Substitutions in a minibinder against a nucleotidyltransferase domain-containing protein

The target was a nucleotidyltransferase domain-containing protein.

Target sequence: MEIMEIMNVRIRYFDKRLVEESLRRYLKEIEEKHPEVKRVLLFGSFVRDECVPGSDIDLLLILSASEETFMERIPRFLPSRFPVGMDVFPYTEEELEKMKEEGNFFIRRALEEGVEVFRR

Starting binder sequence: DDEALSEEEQELYRRLYRIYLRHFLIFVETLIRRNGGISEDEFDRLFRRMERDFDRKFRRIIRRRRRARRRQ

All structures and binding changes described here came from a computational model judging predicted interfaces, and none was measured.

Mutant 1. Changing phenylalanine 54 to tryptophan, in the binder's second helix, greatly decreased predicted affinity. Either ring lay against the target's Met71, but with tryptophan, binder Leu16 lost contact with that methionine and binder Tyr20 with target Phe70. Binder Arg33 also came near the like charge of target Arg108. The larger ring probably crowded a closely fitted hydrophobic cluster, and the starting design remained the parent sequence.

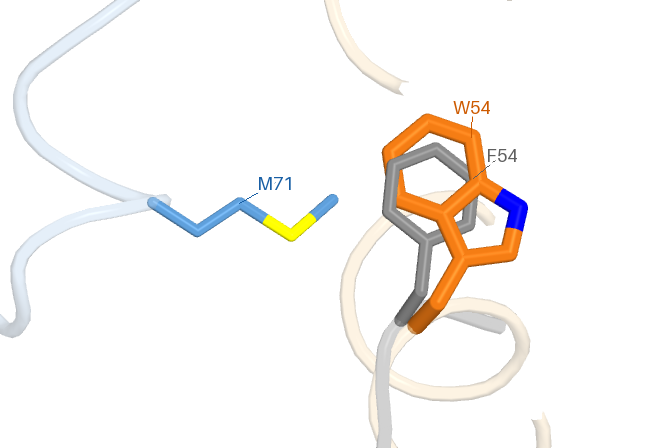
Phenylalanine 54 to tryptophan beside target Met71, with the old side chain in gray, the new one in orange and the target in blue. These views use one predicted model apiece and draw its polar contacts as dashes; a bond that most other predictions lack is treated as absent in the text.

Mutant 2. With arginine 33 changed to lysine in the first helix, the binder was predicted to bind more weakly. Arginine had rested against target Phe105, whereas lysine only grazed that ring and target Gly103, and binder Ile61 parted from target Pro75. Since the charge was conserved, the missing feature may have been arginine's flat guanidinium group, which lies well on aromatic rings. Arg33 was kept.

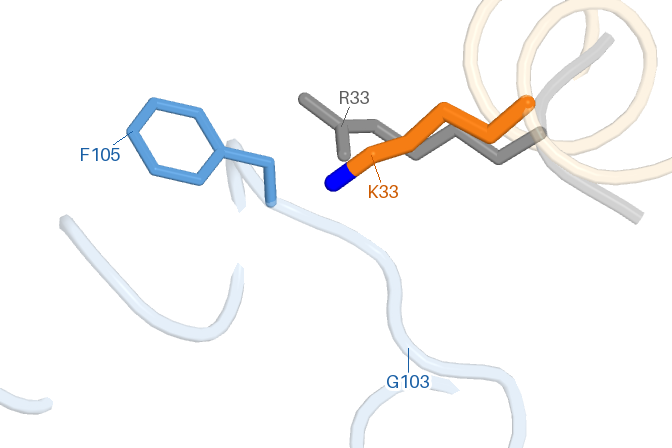
Arginine 33 to lysine, with target Gly103 and Phe105.

Mutant 3. Arginine 22 to histidine in the binder's first helix was paired with isoleucine 61 to lysine in the second, and the predicted effect was strongly negative. In the parent sequence, Arg22 formed salt bridges with target Asp58 and Asp87 and leaned on target Phe89, while Ile61 covered target Met71 and Pro75. The model could not place the mutant reliably, so its contacts were unknown. A shorter, mostly neutral histidine facing acids, or a charged lysine on a nonpolar patch, could each have been responsible. Neither was retained.

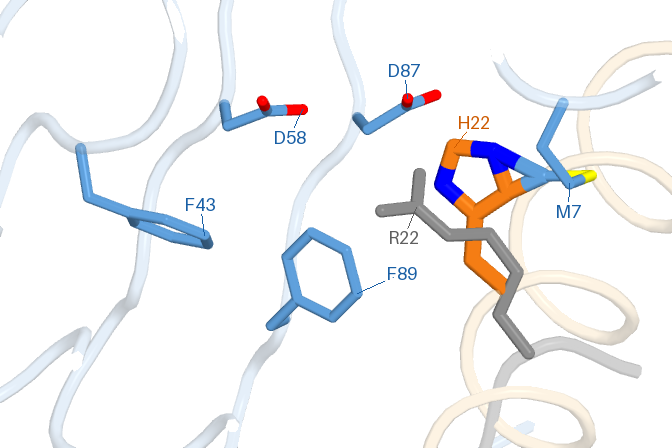
Arginine 22 to histidine, with target residues including Asp58, Asp87 and Phe89.

Mutant 4. Shortening glutamate 29 to aspartate in the binder's first helix left predicted affinity about the same. Glutamate had lain against target Phe105, and aspartate scarcely reached it, which suggested that this contact contributed little. The parent sequence stayed as it was.

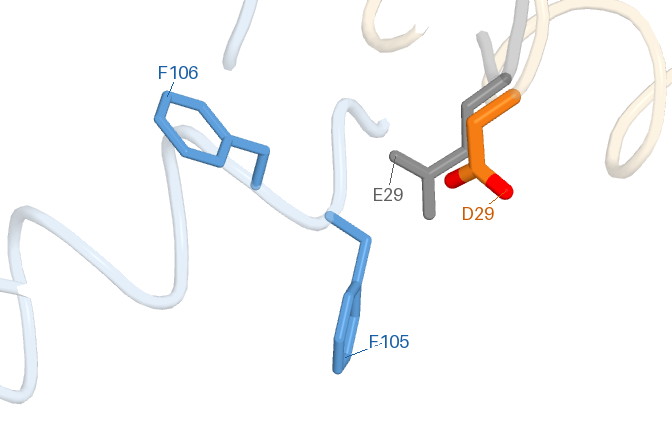
Glutamate 29 to aspartate near target Phe105 and Phe106.

Mutant 5. The binder received arginine 34 to glutamine in its first helix and phenylalanine 58 to tyrosine in its second, with a roughly neutral predicted effect. The salt bridge from Arg34 to target Glu102 gave way to a faint contact, and Tyr58 only brushed target Met71, where phenylalanine had fitted closely. Both original contacts seemed dispensable, although opposing effects could have cancelled. The pair was not carried forward.

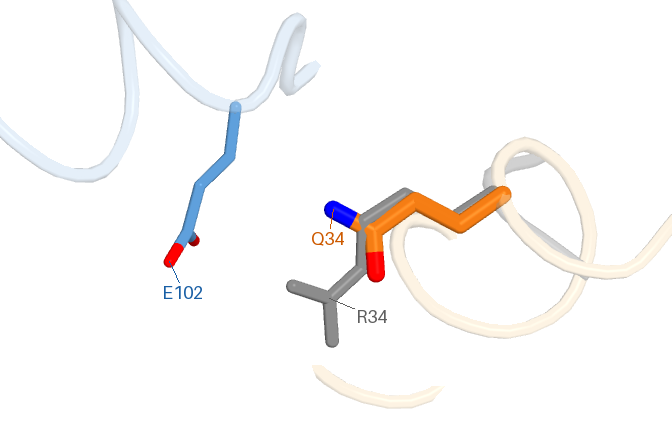
Arginine 34 to glutamine beside target Glu102.

Mutant 6. Changing phenylalanine 27 to lysine, in the binder's first helix, was predicted to boost binding. Neither side chain touched the target consistently, so the contacts did not explain the gain. This mutant became the parent sequence.

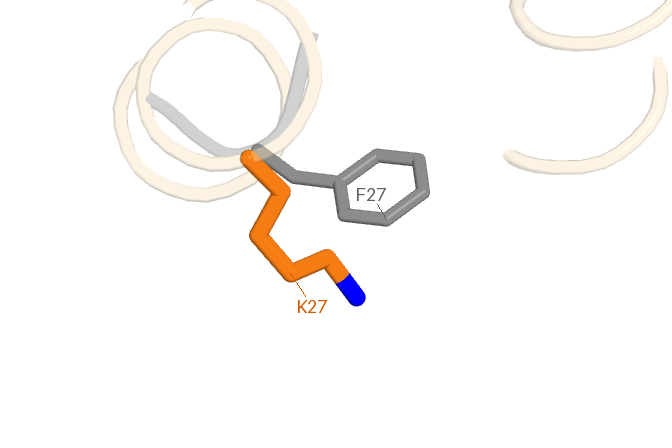
Phenylalanine 27 to lysine, with no target residue near enough to draw.

Mutant 7. Glutamate 29 to leucine in the first helix, together with phenylalanine 54 to isoleucine in the second, made the binder far less likely to bind, by the model. The original residues had met target Phe105 and Met71, respectively, but no dependable bound arrangement emerged for the mutant. A smaller, branched isoleucine may have filled the space beside Met71 poorly, though the effects of the two substitutions could not be separated. Both were dropped.

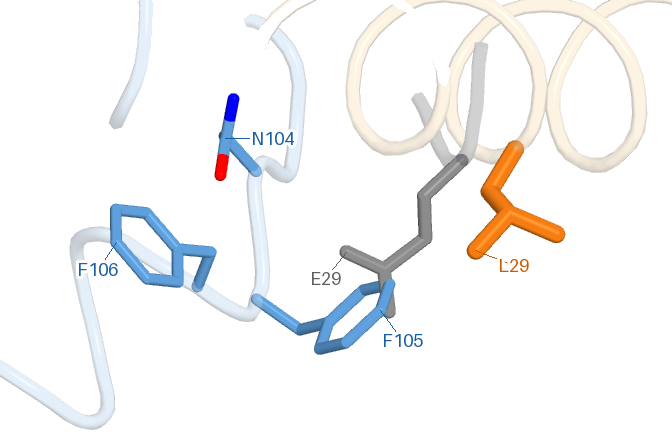
Glutamate 29 to leucine, with target Asn104, Phe105 and Phe106.

Mutant 8. Arginine 22 to phenylalanine and glutamate 29 to methionine, both in the binder's first helix, were predicted to diminish binding sharply. Phe22 nestled against target Phe89 and Phe106 but could not replace the salt bridges to target Asp58 and Asp87. Met29 made no lasting contact, and binder Arg15 lost its hydrogen bond to the backbone of target Pro79. As in mutant 3, the result was consistent with those aspartates needing a positive partner, but a second substitution again clouded the inference. The parent sequence was unchanged.

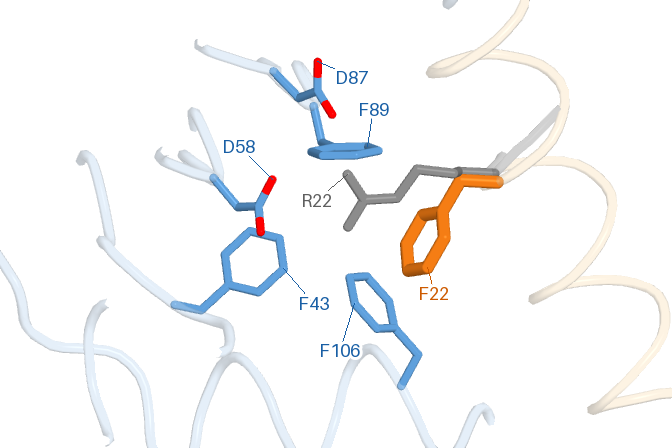
Arginine 22 to phenylalanine, with target residues including Asp58, Asp87, Phe89 and Phe106.

Mutant 9. The substitution of phenylalanine 54 to tryptophan was made in the binder now carrying Lys27, and predicted affinity decreased steeply. Tryptophan still met target Met71, yet once more binder Leu16 separated from that methionine and binder Tyr20 from target Phe70. The repeat supported the idea that a bulky side chain can keep its own contact while costing its neighbours theirs. Phe54 stayed.

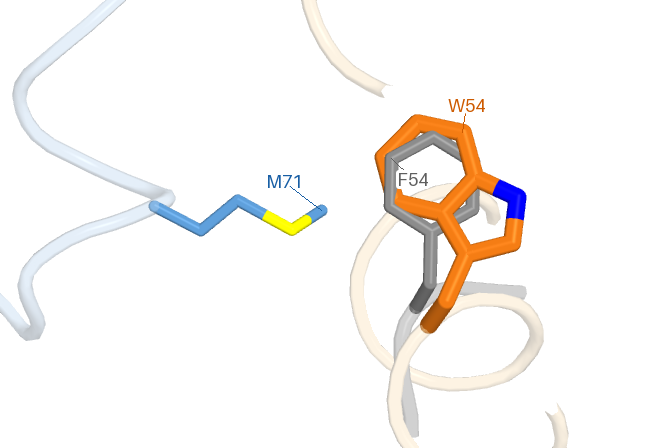
Phenylalanine 54 to tryptophan next to target Met71.

Mutant 10. When isoleucine 19 to valine was combined with glutamate 29 to aspartate in the binder's first helix, the predicted effect was negative. Valine kept isoleucine's target partners, Phe70, Ile74, Asp87 and Phe89. Asp29 formed a hydrogen bond to the backbone of target Phe105 and lay against target Phe106, while the hydrogen bond from binder Arg15 to target Pro79 disappeared. Because aspartate alone had been neutral in mutant 4, albeit in an earlier parent sequence, suspicion fell on valine, which may have filled the same site less fully. Neither substitution was kept.

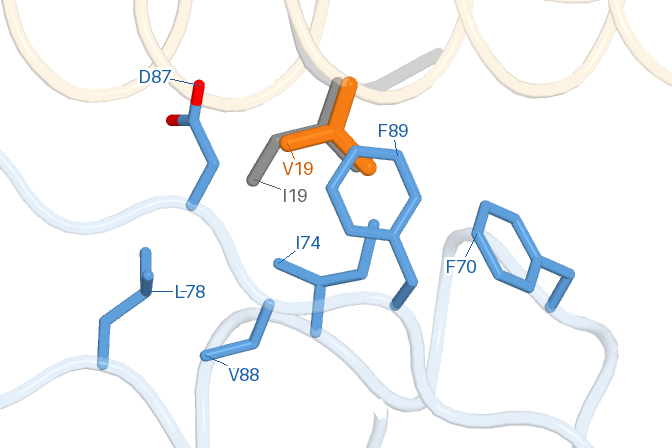
Isoleucine 19 to valine among target residues including Phe70, Ile74, Asp87 and Phe89.

Mutant 11. After a change of arginine 64 to asparagine in the second helix, the binder was predicted to bind about as tightly as before. The salt bridge to target Glu72 vanished, and asparagine found no regular partner. Binder Arg60 also paired with Glu72 in the parent sequence, which may have made the lost bridge redundant. Arg64 remained.

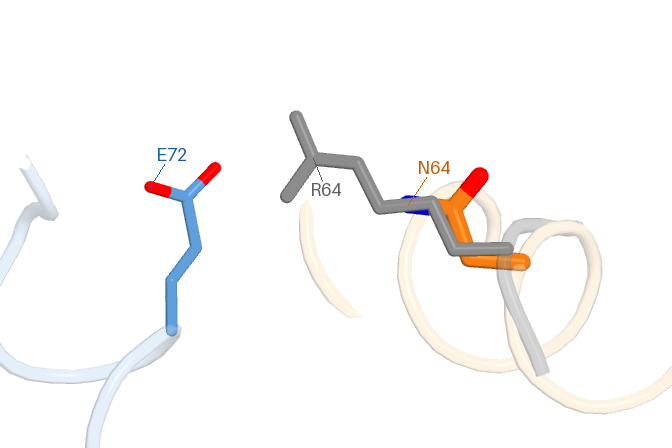
Arginine 64 to asparagine near target Glu72.

Mutant 12. Enlarging leucine 16 to phenylalanine in the binder's first helix made little difference to predicted binding. The ring kept leucine's contacts with target Met71, Ile74 and Pro75 and also reached Leu78. Binder Ile19 exchanged target Phe89 for Leu78, and binder Glu29 gained target Asn104. Meanwhile, binder Lys57 left target Thr69, and binder Arg60 lost its salt bridge to target Glu72. Gains and losses apparently balanced, and the parent sequence kept its leucine.

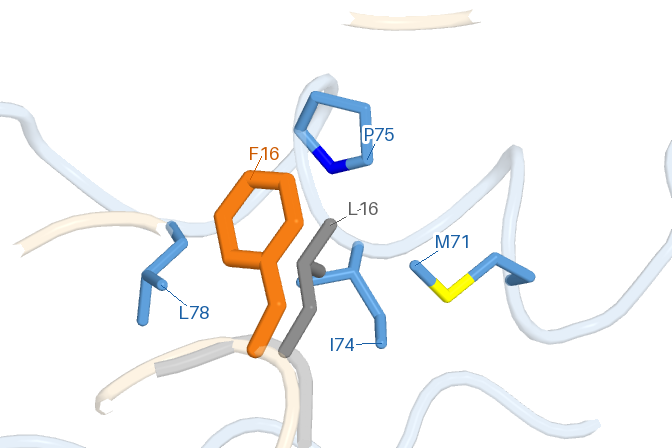
Leucine 16 to phenylalanine, with target Met71, Ile74, Pro75 and Leu78.

Mutant 13. Carrying isoleucine 26 to methionine in its first helix and lysine 57 to glutamine in its second, the binder was predicted to bind more tightly. Met26 kept the contact with target Phe106 and extended to target Phe89, although the hydrogen bonds to target Asn104 from the backbone of binder residue 26 and from binder Thr30 were lost. Gln57 stayed against target Met71 and formed a hydrogen bond with target Thr69, which lysine had simply rested on. Flexible methionine suits aromatic surroundings and an amide suits a hydroxyl, so either or both could have helped. Both joined Lys27 in the new parent sequence.

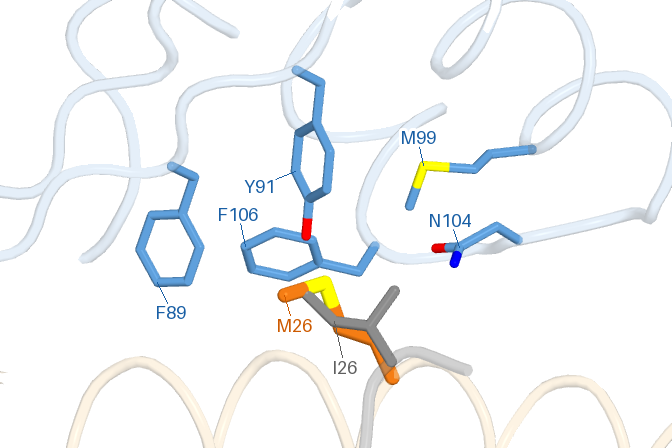
Isoleucine 26 to methionine, with target residues including Phe89, Asn104 and Phe106.

Mutant 14. For serine 6 to asparagine, in a loop near the binder's amino terminus, the predicted effect was neutral. Neither residue engaged the target in any sustained way, so this polar exchange presumably had little to act on. Serine was retained.

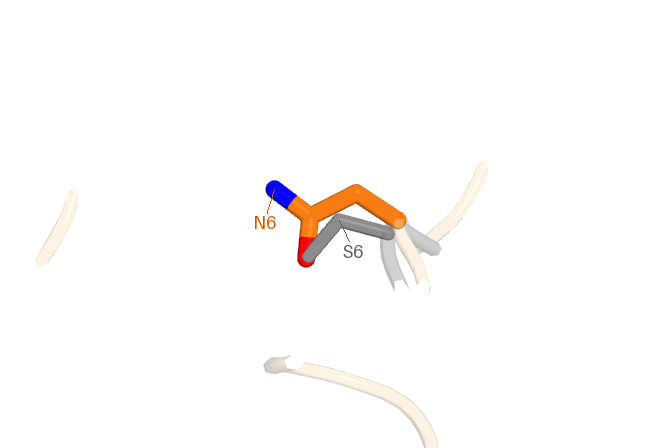
Serine 6 to asparagine, with no target residue within drawing range.

Mutant 15. Changing methionine 50 to phenylalanine in the second helix left the binder about as likely to bind, by the model. The position had no persistent target contact before or after, which may explain why added bulk was tolerated here, unlike at position 54, about a helical turn away. The substitution was not adopted.

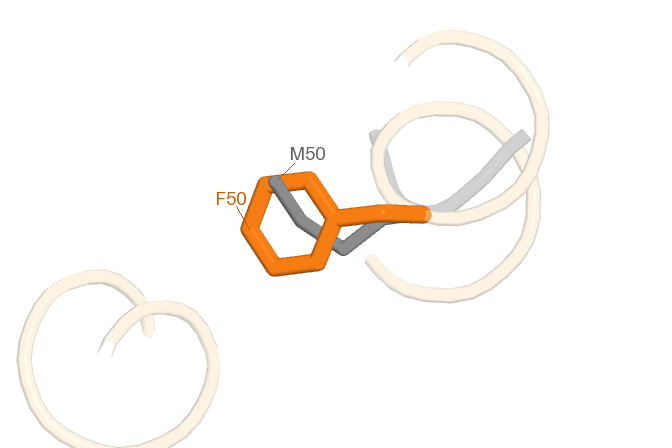
Methionine 50 to phenylalanine, with no target residue close enough to show.

Mutant 16. Arginine 65 to methionine, in the binder's second helix, hardly moved predicted affinity. Arginine had only skimmed target Pro75, and methionine held no contact, so there was apparently little to lose. The parent sequence stood.

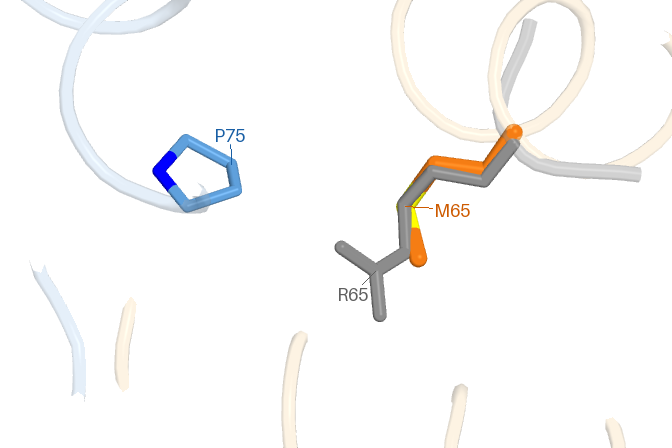
Arginine 65 to methionine near target Pro75.

Mutant 17. Glutamate 29 to aspartate was introduced into the binder carrying Met26, Lys27 and Gln57, and predicted binding was essentially unchanged. In this parent sequence glutamate made only glancing contact with target Phe105, and aspartate did the same. As in mutant 4, the length of this acidic side chain seemed unimportant, and glutamate stayed.

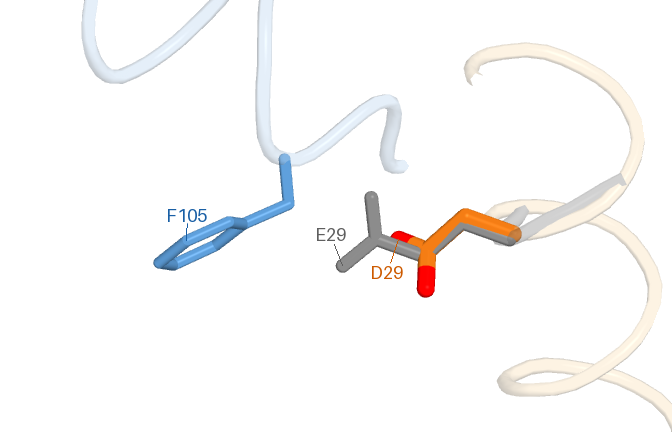
Glutamate 29 to aspartate beside target Phe105.

The best design overall was mutant 13, which combined isoleucine 26 to methionine, phenylalanine 27 to lysine and lysine 57 to glutamine. It was predicted to bind more tightly than the starting design, and its interface was modelled with confidence.

Final binder sequence: DDEALSEEEQELYRRLYRIYLRHFLMKVETLIRRNGGISEDEFDRLFRRMERDFDRQFRRIIRRRRRARRRQ

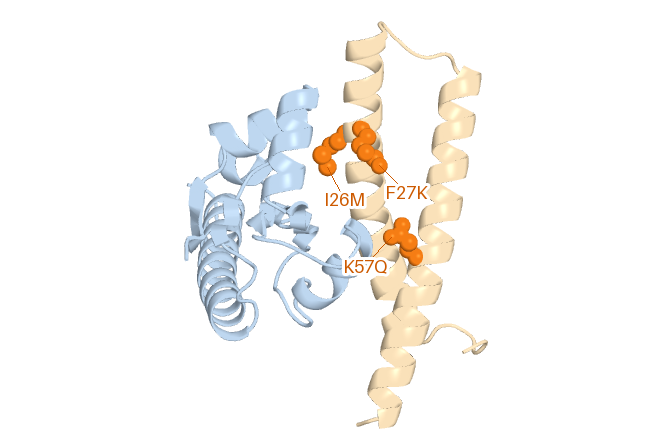
The whole final complex, with the target in pale blue, the binder in pale orange and the side chains that differ from the start as orange spheres.

Taken together, the predictions favored a closely fitted hydrophobic surface over the target's Phe70, Met71, Ile74 and Pro75, supplied mainly by binder Leu16, Ile19, Tyr20, Phe54, Phe58 and Ile61. Size appeared to matter: position 54 preferred phenylalanine to tryptophan and position 19 probably preferred isoleucine to valine, whereas position 16 accepted leucine or phenylalanine. Beside that surface, the favored designs met the target's Asp56, Asp58 and Asp87 with the positive charges of binder Arg18 and Arg22, and target Tyr91 with a hydrogen bond from binder His23, though positions 18 and 23 were never varied.

The predictions also favored arginine over lysine at binder position 33, against target Phe105, and lysine over phenylalanine at 27, for no evident reason. Methionine at 26, against target Phe89 and Phe106, and glutamine at 57, bonded to target Thr69, were favored as a pair. Binder positions 6, 50, 64 and 65 tolerated the substitutions tried, as did 34 and 58 together, and 29 accepted either acidic residue. By the model, the changes most worth avoiding were replacements of Phe54 or Arg22: every large predicted loss involved one of them, although Arg22 was only ever replaced alongside another substitution.